# Mutating a minibinder against an IS200-like transposase domain

The target is a bacterial protein containing a transposase IS200-like domain: MKAIKNIRLKHYDYSQDGYYFATICTNYHRPYLSKLAEKIGKSIQNLNGIEGVEVDYSVVMPTHVHLILALSGCKLTLGEIIRRLKAPSSREAGIRLWQPNYYEHVIRNEKALLKIREYIQNNPLKEKIDFERIYET

The starting binder has 63 residues in three helices: MDKDLFFLFFGHAIRFITIEDKEEKKKAKKQLKELKEELKKEYGDEIVDKYYKEASKILEKYQ

Backbone model:
């Protein structure tokens, strides 16, 4: 299967309040997003319109997107939220843009979240990478 | 391409350092190895190994 394998926690409710790190990848790791960055960025920002969802961090790379999503009083699961990004962006691109599924991790404590934010902000390749977006903590 | 591969592995490194459960961490490590091999088929051994190693240095710094 060229899809991302699911290692999600079997007994965890992925709609609970908290921070979620997620990665979605293009089909066959093809660099489809290079010419779609603006459209994908808009699709990511539209996630902020979902009740109880805030995009804490995002980066759009040629073959993938990394997200940190903050859920607070959200009625949707992480998977449903990710689908709300994938389906419209695939439709707009006119191709099968994404691999099925996604990589995810529940950020269980504030220390882990602060480490992630610090690490992203101090990315050792920052000077060599044309970041299109800097996100708040 | 080189920024792309680095950031893909970087995201996985971040994900890995935040997993606390031993079994979940073991599965994530296996998943990362499978991704690395998949990328090698697409982009070749040398470039993938290079950016995997660079991203892995970050893991060493943050544990």
């Amino acid at each position: 299967m060229k899809a991302i394998k699911n290692i999600r926690l079997k007994h965890y409710d992925y709609s609970q309040d908290g921070y979620y790190f997620a990665t979605i990848c293009t089909n066959y790791h093809r660099p489809y997003l290079s010419k779609l960055a603006e459209k994908i960025g808009k699709s990511i920002q539209n996630l902020n319109g979902i009740e109880g969802v805030e995009v804490d961090y995002s980066v759009v790379m040629p073959t993938h997107v990394h997200l940190i999503l903050a859920l607070s009083g959200c009625k949707l699961t992480l998977g449903e939220i990710i689908r709300r990004l994938k389906a419209p962006s695939s439709r707009e691109a006119g191709i099968r843009l994404w691999q099925p599924n996604y990589y995810e991790h529940v950020i269980r404590n504030e220390k882990a979240l602060l480490k992630i934010r610090e690490y992203i902000q101090n990315n050792p390749l920052k000077e060599k990478i044309d970041f299109e977006r800097i996100y708040e903590t | 391409m080189d920024k792309d591969l680095f950031f893909l592995f970087f995201g996985h490194a971040i994900r890995f350092i935040t997993i606390e459960d031993k079994e979940e961490k073991k599965k994530a490590k296996k998943q990362l190895k499978e991704l690395k091999e998949e990328l090698k088929k697409e982009y070749g051994d040398e470039i993938v190994d290079k950016y995997y190693k660079e991203a892995s240095k970050i893991l060493e710094k943050y544990q």

The site on the target spans strands (Phe21, Met61, His64, His66, Tyr103, His105), helices (Ile116, Tyr119, Lys128, Ile129) and loops (His29, Pro62, Thr63, Asn123, Leu125). Every structure and binding change here comes from computation, not laboratory measurement. Each design mutates the running best, initially the starting binder, and is compared with it.

## Glu54→Lys

For binding to the target, Glu54→Lys is predicted to be inconsequential. Neither side chain keeps a steady target contact from this position in helix 3, which may explain why the charge reversal is tolerated. It is not kept.

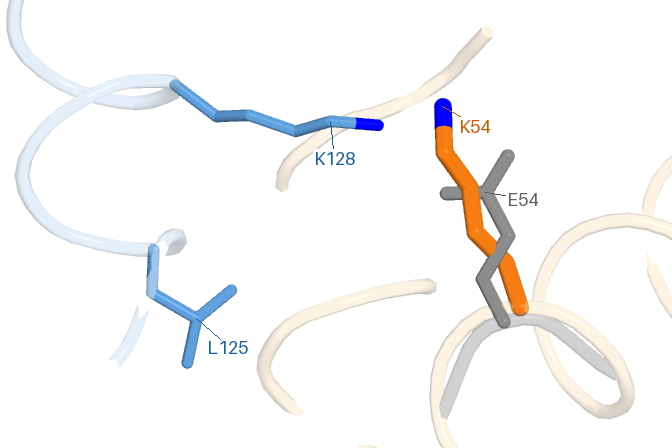
Glu54→Lys with target Leu125 and Lys128; in close-ups the old side chain is gray, the new one orange and target residues blue. Each close-up shows one of several predicted models, with close polar atoms joined by dashes; a bond that most other predictions lack is treated as absent in the text.

## Asp4→Glu, Phe6→Glu and Ile47→Val

The prediction for Asp4→Glu, Phe6→Glu and Ile47→Val together is that they hurt binding. In helix 1, Asp4 hydrogen-bonds to target Thr63 and His64, while Phe6 only grazes the target. Ile47, in helix 3, has no lasting contact. The variant cannot be placed reliably, so its new contacts are unknown, and it is discarded.

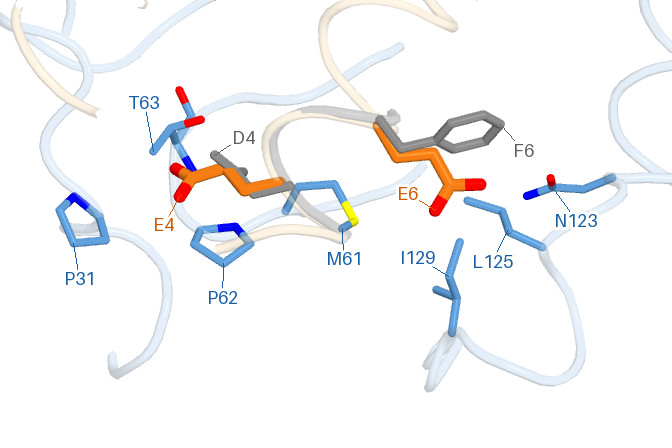
Asp4→Glu and Phe6→Glu overlaid on the earlier pose, with target Pro62, Thr63, Leu125 and Ile129.

## Asp4→Glu

When only Asp4→Glu is introduced, predicted binding declines and the pose is again uncertain. Aspartate rests against target Pro62 and Thr63 and hydrogen-bonds to His64 and to both the side chain and backbone of Thr63. Glutamate keeps the charge, but its extra methylene probably carries the carboxylate past these partners. Asp4 stays.

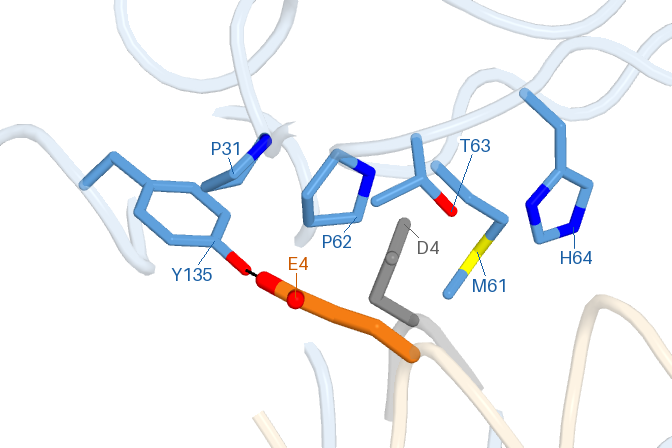
Asp4→Glu with target Pro62, Thr63 and His64.

## Lys3→Gln, Glu34→Lys and Tyr62→Pro

Lys3→Gln, Glu34→Lys and Tyr62→Pro jointly seem to diminish predicted affinity, leaving no dependable pose. Lys3 had little contact to lose. Glu34, in helix 2, formed a salt bridge with target Lys5, which a lysine would repel. Proline removes the ring that lay against target Tyr119 and may distort the end of helix 3. These effects cannot be separated, and the set is dropped.

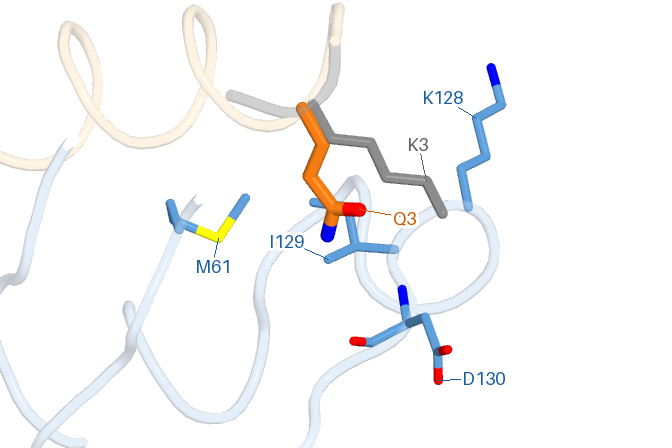
Lys3→Gln overlaid on the earlier pose, with target Met61, Lys128 and Ile129.

## Phe10→Ala, Arg15→Lys and Ile19→Phe

Taken as a whole, the Phe10→Ala, Arg15→Lys and Ile19→Phe variant is expected to bind less tightly than the running best. Phe10 leaned on target Tyr119, and Ile19, just past helix 1, on target His105. Arg15 lay against target Phe21 and His105 and hydrogen-bonded to the Glu104 backbone. Alanine gives up a ring, lysine lacks the flat guanidinium group, and phenylalanine adds bulk. With no trustworthy pose, any could be responsible. None is kept.

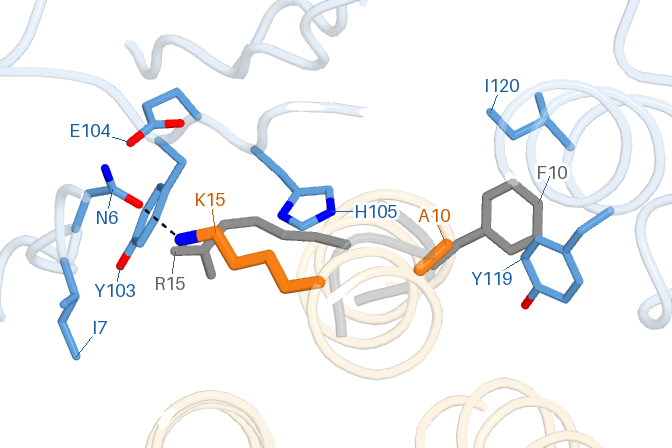
Arg15→Lys and Phe10→Ala with target Glu104, His105 and Tyr119.

## Leu8→Val

For binding, Leu8→Val is predicted to be very harmful, and the binder's placement becomes uncertain. Leu8, in helix 1, sits against target His64 and hydrogen-bonds to it through its own backbone. Valine is shorter and branches next to the backbone, so it may both lose the packing and unsettle the helix. Leu8 stays.

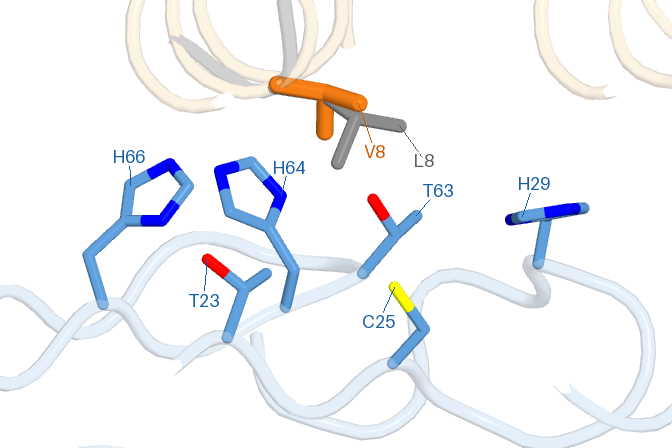
Leu8→Val overlaid on the earlier pose, with target Thr23, His64 and His66.

## Leu59→Phe

The computed verdict on Leu59→Phe is that it seems not to matter for binding. Neither residue steadily reaches the target from helix 3. Contacts appear elsewhere, including binder Phe7 against target Val59 and His66, but bring no clear advantage. The mutation is left behind.

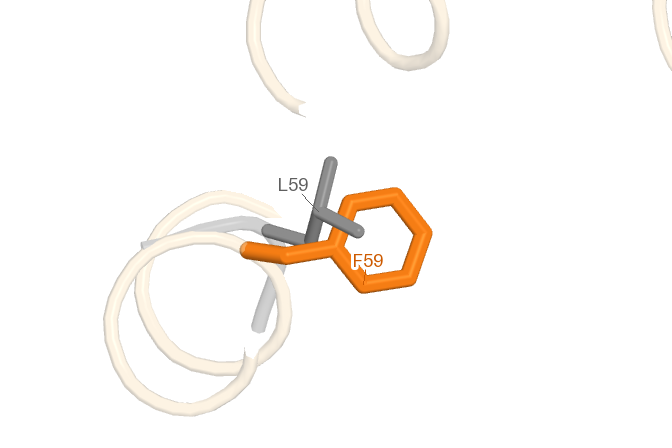
Leu59→Phe, with no target residue near enough to be drawn.

## Phe7→Glu, Ile19→Met and Glu20→Ala

When Phe7→Glu, Ile19→Met and Glu20→Ala are introduced, predicted binding declines, with no convincing pose. Phe7, in helix 1, nestled against target Met61, Asn123 and Ile129, where a partly buried charge could be costly. In the following loop, methionine alters Ile19's fit against target His105, and alanine cannot make Glu20's hydrogen bond to target Asn109. The cause is unresolved and the set is rejected.

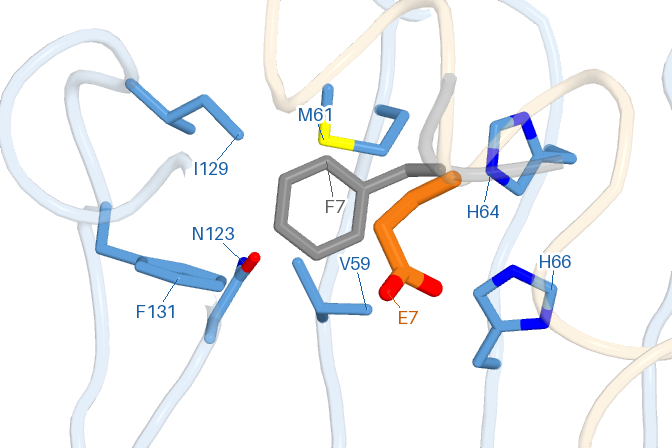
Phe7→Glu overlaid on the earlier pose, with target Met61, His66, Asn123 and Ile129.

## Gly11→Ile

Gly11→Ile seems to diminish predicted affinity. Even without a side chain, Gly11 brushes target Phe21 and His66, so helix 1 runs close to the target's strands here. Isoleucine probably has no room, although the variant's pose is too uncertain to confirm a clash. Gly11 stays.

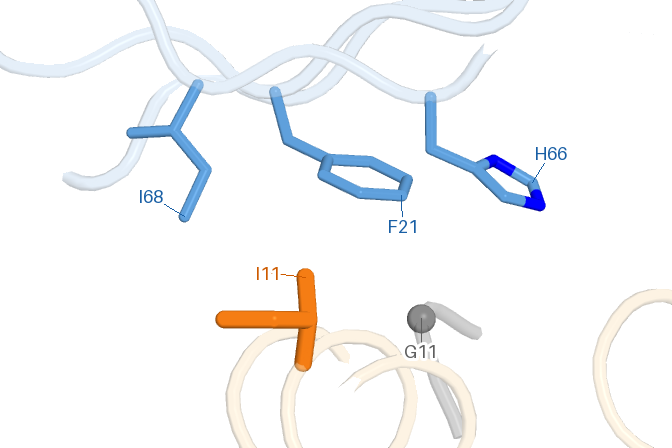
Gly11→Ile with target Phe21, His66 and Ile68.

## Glu38→Asp

Taken alone, the Glu38→Asp variant is predicted to bind about as tightly as the running best. Glu38 reaches from helix 2 to touch and hydrogen-bond to target His29, which the shorter aspartate only skims. That bond may be dispensable, or offset by new contacts such as binder Glu24's hydrogen bond to target His105. The mutation is not adopted.

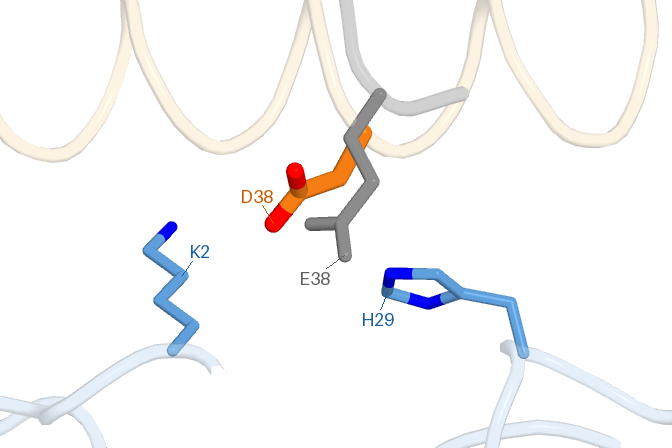
Glu38→Asp with target Lys2 and His29.

## Phe7→Asn

For binding to the target, Phe7→Asn is predicted to be beneficial. Asparagine gives up the ring's packing against target Asn123 and Ile129, but keeps the Met61 contact and its own backbone hydrogen bond to His66. Its amide adds hydrogen bonds to target His64 and His66. A small, neutral group that can both donate and accept apparently suits these histidines better than a ring does. This design becomes the running best.

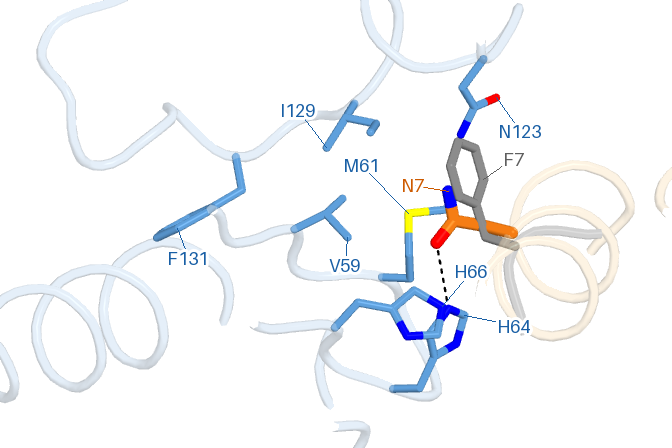
Phe7→Asn with target Met61, His64, His66 and Asn123.

## Glu42→Leu

The prediction for Glu42→Leu is that it helps binding. This helix 2 position trades a salt bridge with target Arg30 for packing against target His29. Elsewhere, binder Asn7 gains a hydrogen bond to target Asn123, and binder Tyr43 loses its bond to the His29 backbone. Exposed salt bridges compete with water, so covering the histidine ring may be worth more. The mutation joins Asn7 in the running best.

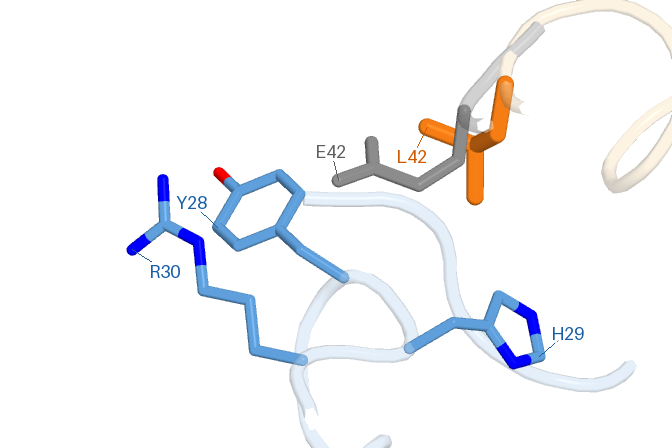
Glu42→Leu with target Tyr28, His29 and Arg30.

## Tyr43→Ile

When Tyr43→Ile is introduced, predicted binding holds steady. By now Tyr43, in helix 2, hardly reaches target His29, so little seems lost when isoleucine makes no steady contact. Contacts elsewhere shift in both directions. Tyr43 stays.

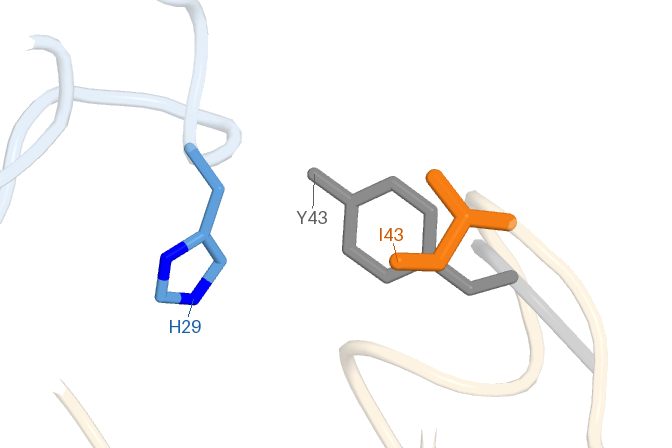
Tyr43→Ile with target His29.

## Lys3→Glu, Thr18→Ser and Gln63→His

Lys3→Glu, Thr18→Ser and Gln63→His together seem to enhance predicted affinity greatly. Near the start of helix 1, Glu3 keeps the packing against target Leu125 and Lys128 and replaces a like-charge pairing with a salt bridge to Lys128. At the helix's far end, Ser18 still touches target Ile116 but loses threonine's hydrogen bond to His105. At the binder's C-terminus, His63 hydrogen-bonds to target Tyr119, which glutamine only brushed.

Binder Phe10 and Ile14 also gain packing, against target Pro124 and Ile120 respectively. The new polar pairs plausibly help, but no mutation is isolated. All three enter the running best.

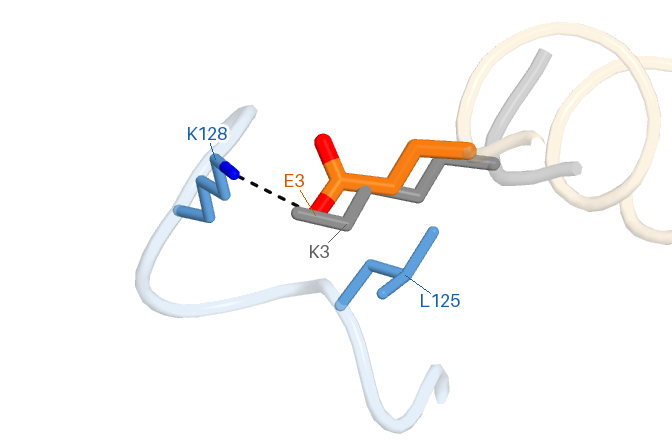
Lys3→Glu with target Leu125 and Lys128.

## Asp4→Tyr, Leu8→Glu and His12→Tyr

Taken as a whole, the Asp4→Tyr, Leu8→Glu and His12→Tyr variant is expected to bind far less tightly than the running best, and it cannot be positioned reliably. All three lie along one face of helix 1. Tyr4 removes the carboxylate that bonded to target Thr63 and His64, Glu8 puts charge where leucine covered His64, and Tyr12 enlarges a ring that fitted against target Thr23 and Tyr103. The loss fits the earlier sensitivity of positions 4 and 8, though it cannot be apportioned. The set is discarded.

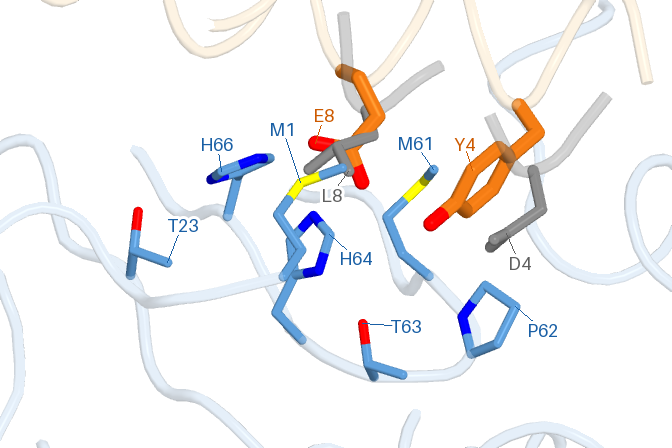
Asp4→Tyr and Leu8→Glu with target Pro62, Thr63, His64 and His66.

## Ile14→Tyr, Ile19→Ser and Glu38→His

For binding, Ile14→Tyr, Ile19→Ser and Glu38→His together are predicted to be very harmful, and no credible pose emerges. Ile14, in helix 1, filled a hydrophobic patch of target Phe21, Ile116, Tyr119 and Ile120, which tyrosine may overcrowd. Ser19 offers less surface to target His105, and His38 replaces the acid that hydrogen-bonded to target His29. Crowding is a plausible but unproven cause. None is kept.

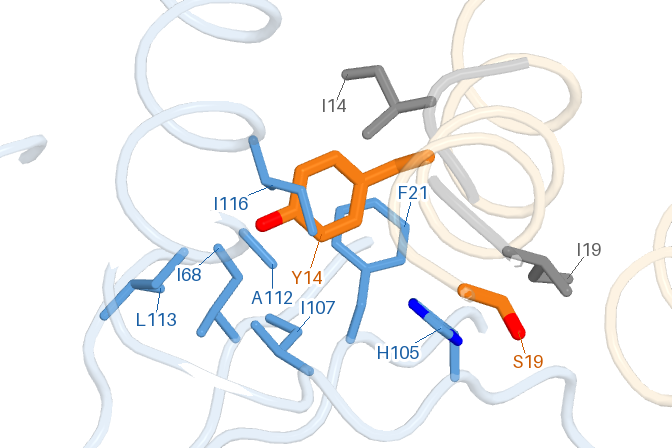
Ile14→Tyr and Ile19→Ser overlaid on the earlier pose, with target Phe21, His105 and Ile116.

## What the target wants

The best design overall carries Lys3→Glu, Phe7→Asn, Thr18→Ser, Glu42→Leu and Gln63→His. It is predicted to bind far better than the starting binder, with a confidently modelled interface.

Its sequence is: MDEDLFNLFFGHAIRFISIEDKEEKKKAKKQLKELKEELKKLYGDEIVDKYYKEASKILEKYH

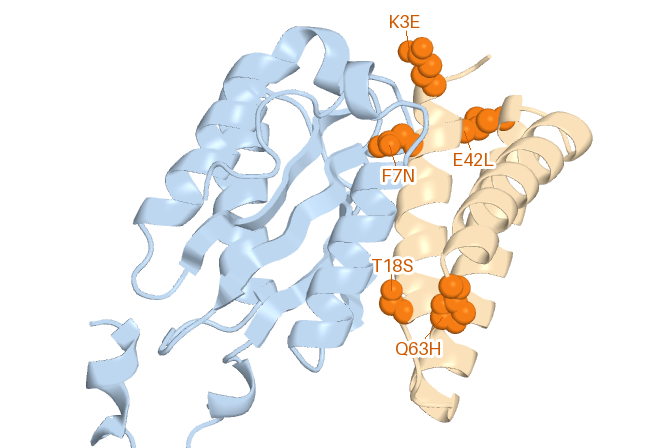
The final complex, with the target pale blue, the binder pale orange and side chains that differ from the start as orange spheres.

The predictions favor an interface carried by binder helix 1. Single mutations support a short acid at position 4 for target Thr63 and His64, asparagine at 7 beside the target's histidines, leucine at 8 against His64, and glycine at 11. In helix 2, they favor leucine over glutamate at 42, against target His29.

Less directly, the models favor an acid at binder position 3 facing target Lys128, a compact hydrophobe at 14 against the Phe21 patch, and histidine at 63 bonding to Tyr119. Binder Phe10, His12, Arg15, Ile19 and Tyr62 supply packing, but were changed only in combinations. Binder positions 38, 43, 54 and 59 tolerate the single substitutions tried.

The predictions argue against lengthening Asp4, shortening Leu8 to valine or adding bulk at Gly11. Where helix 1 meets this target, even a chemically conservative mutation can be costly.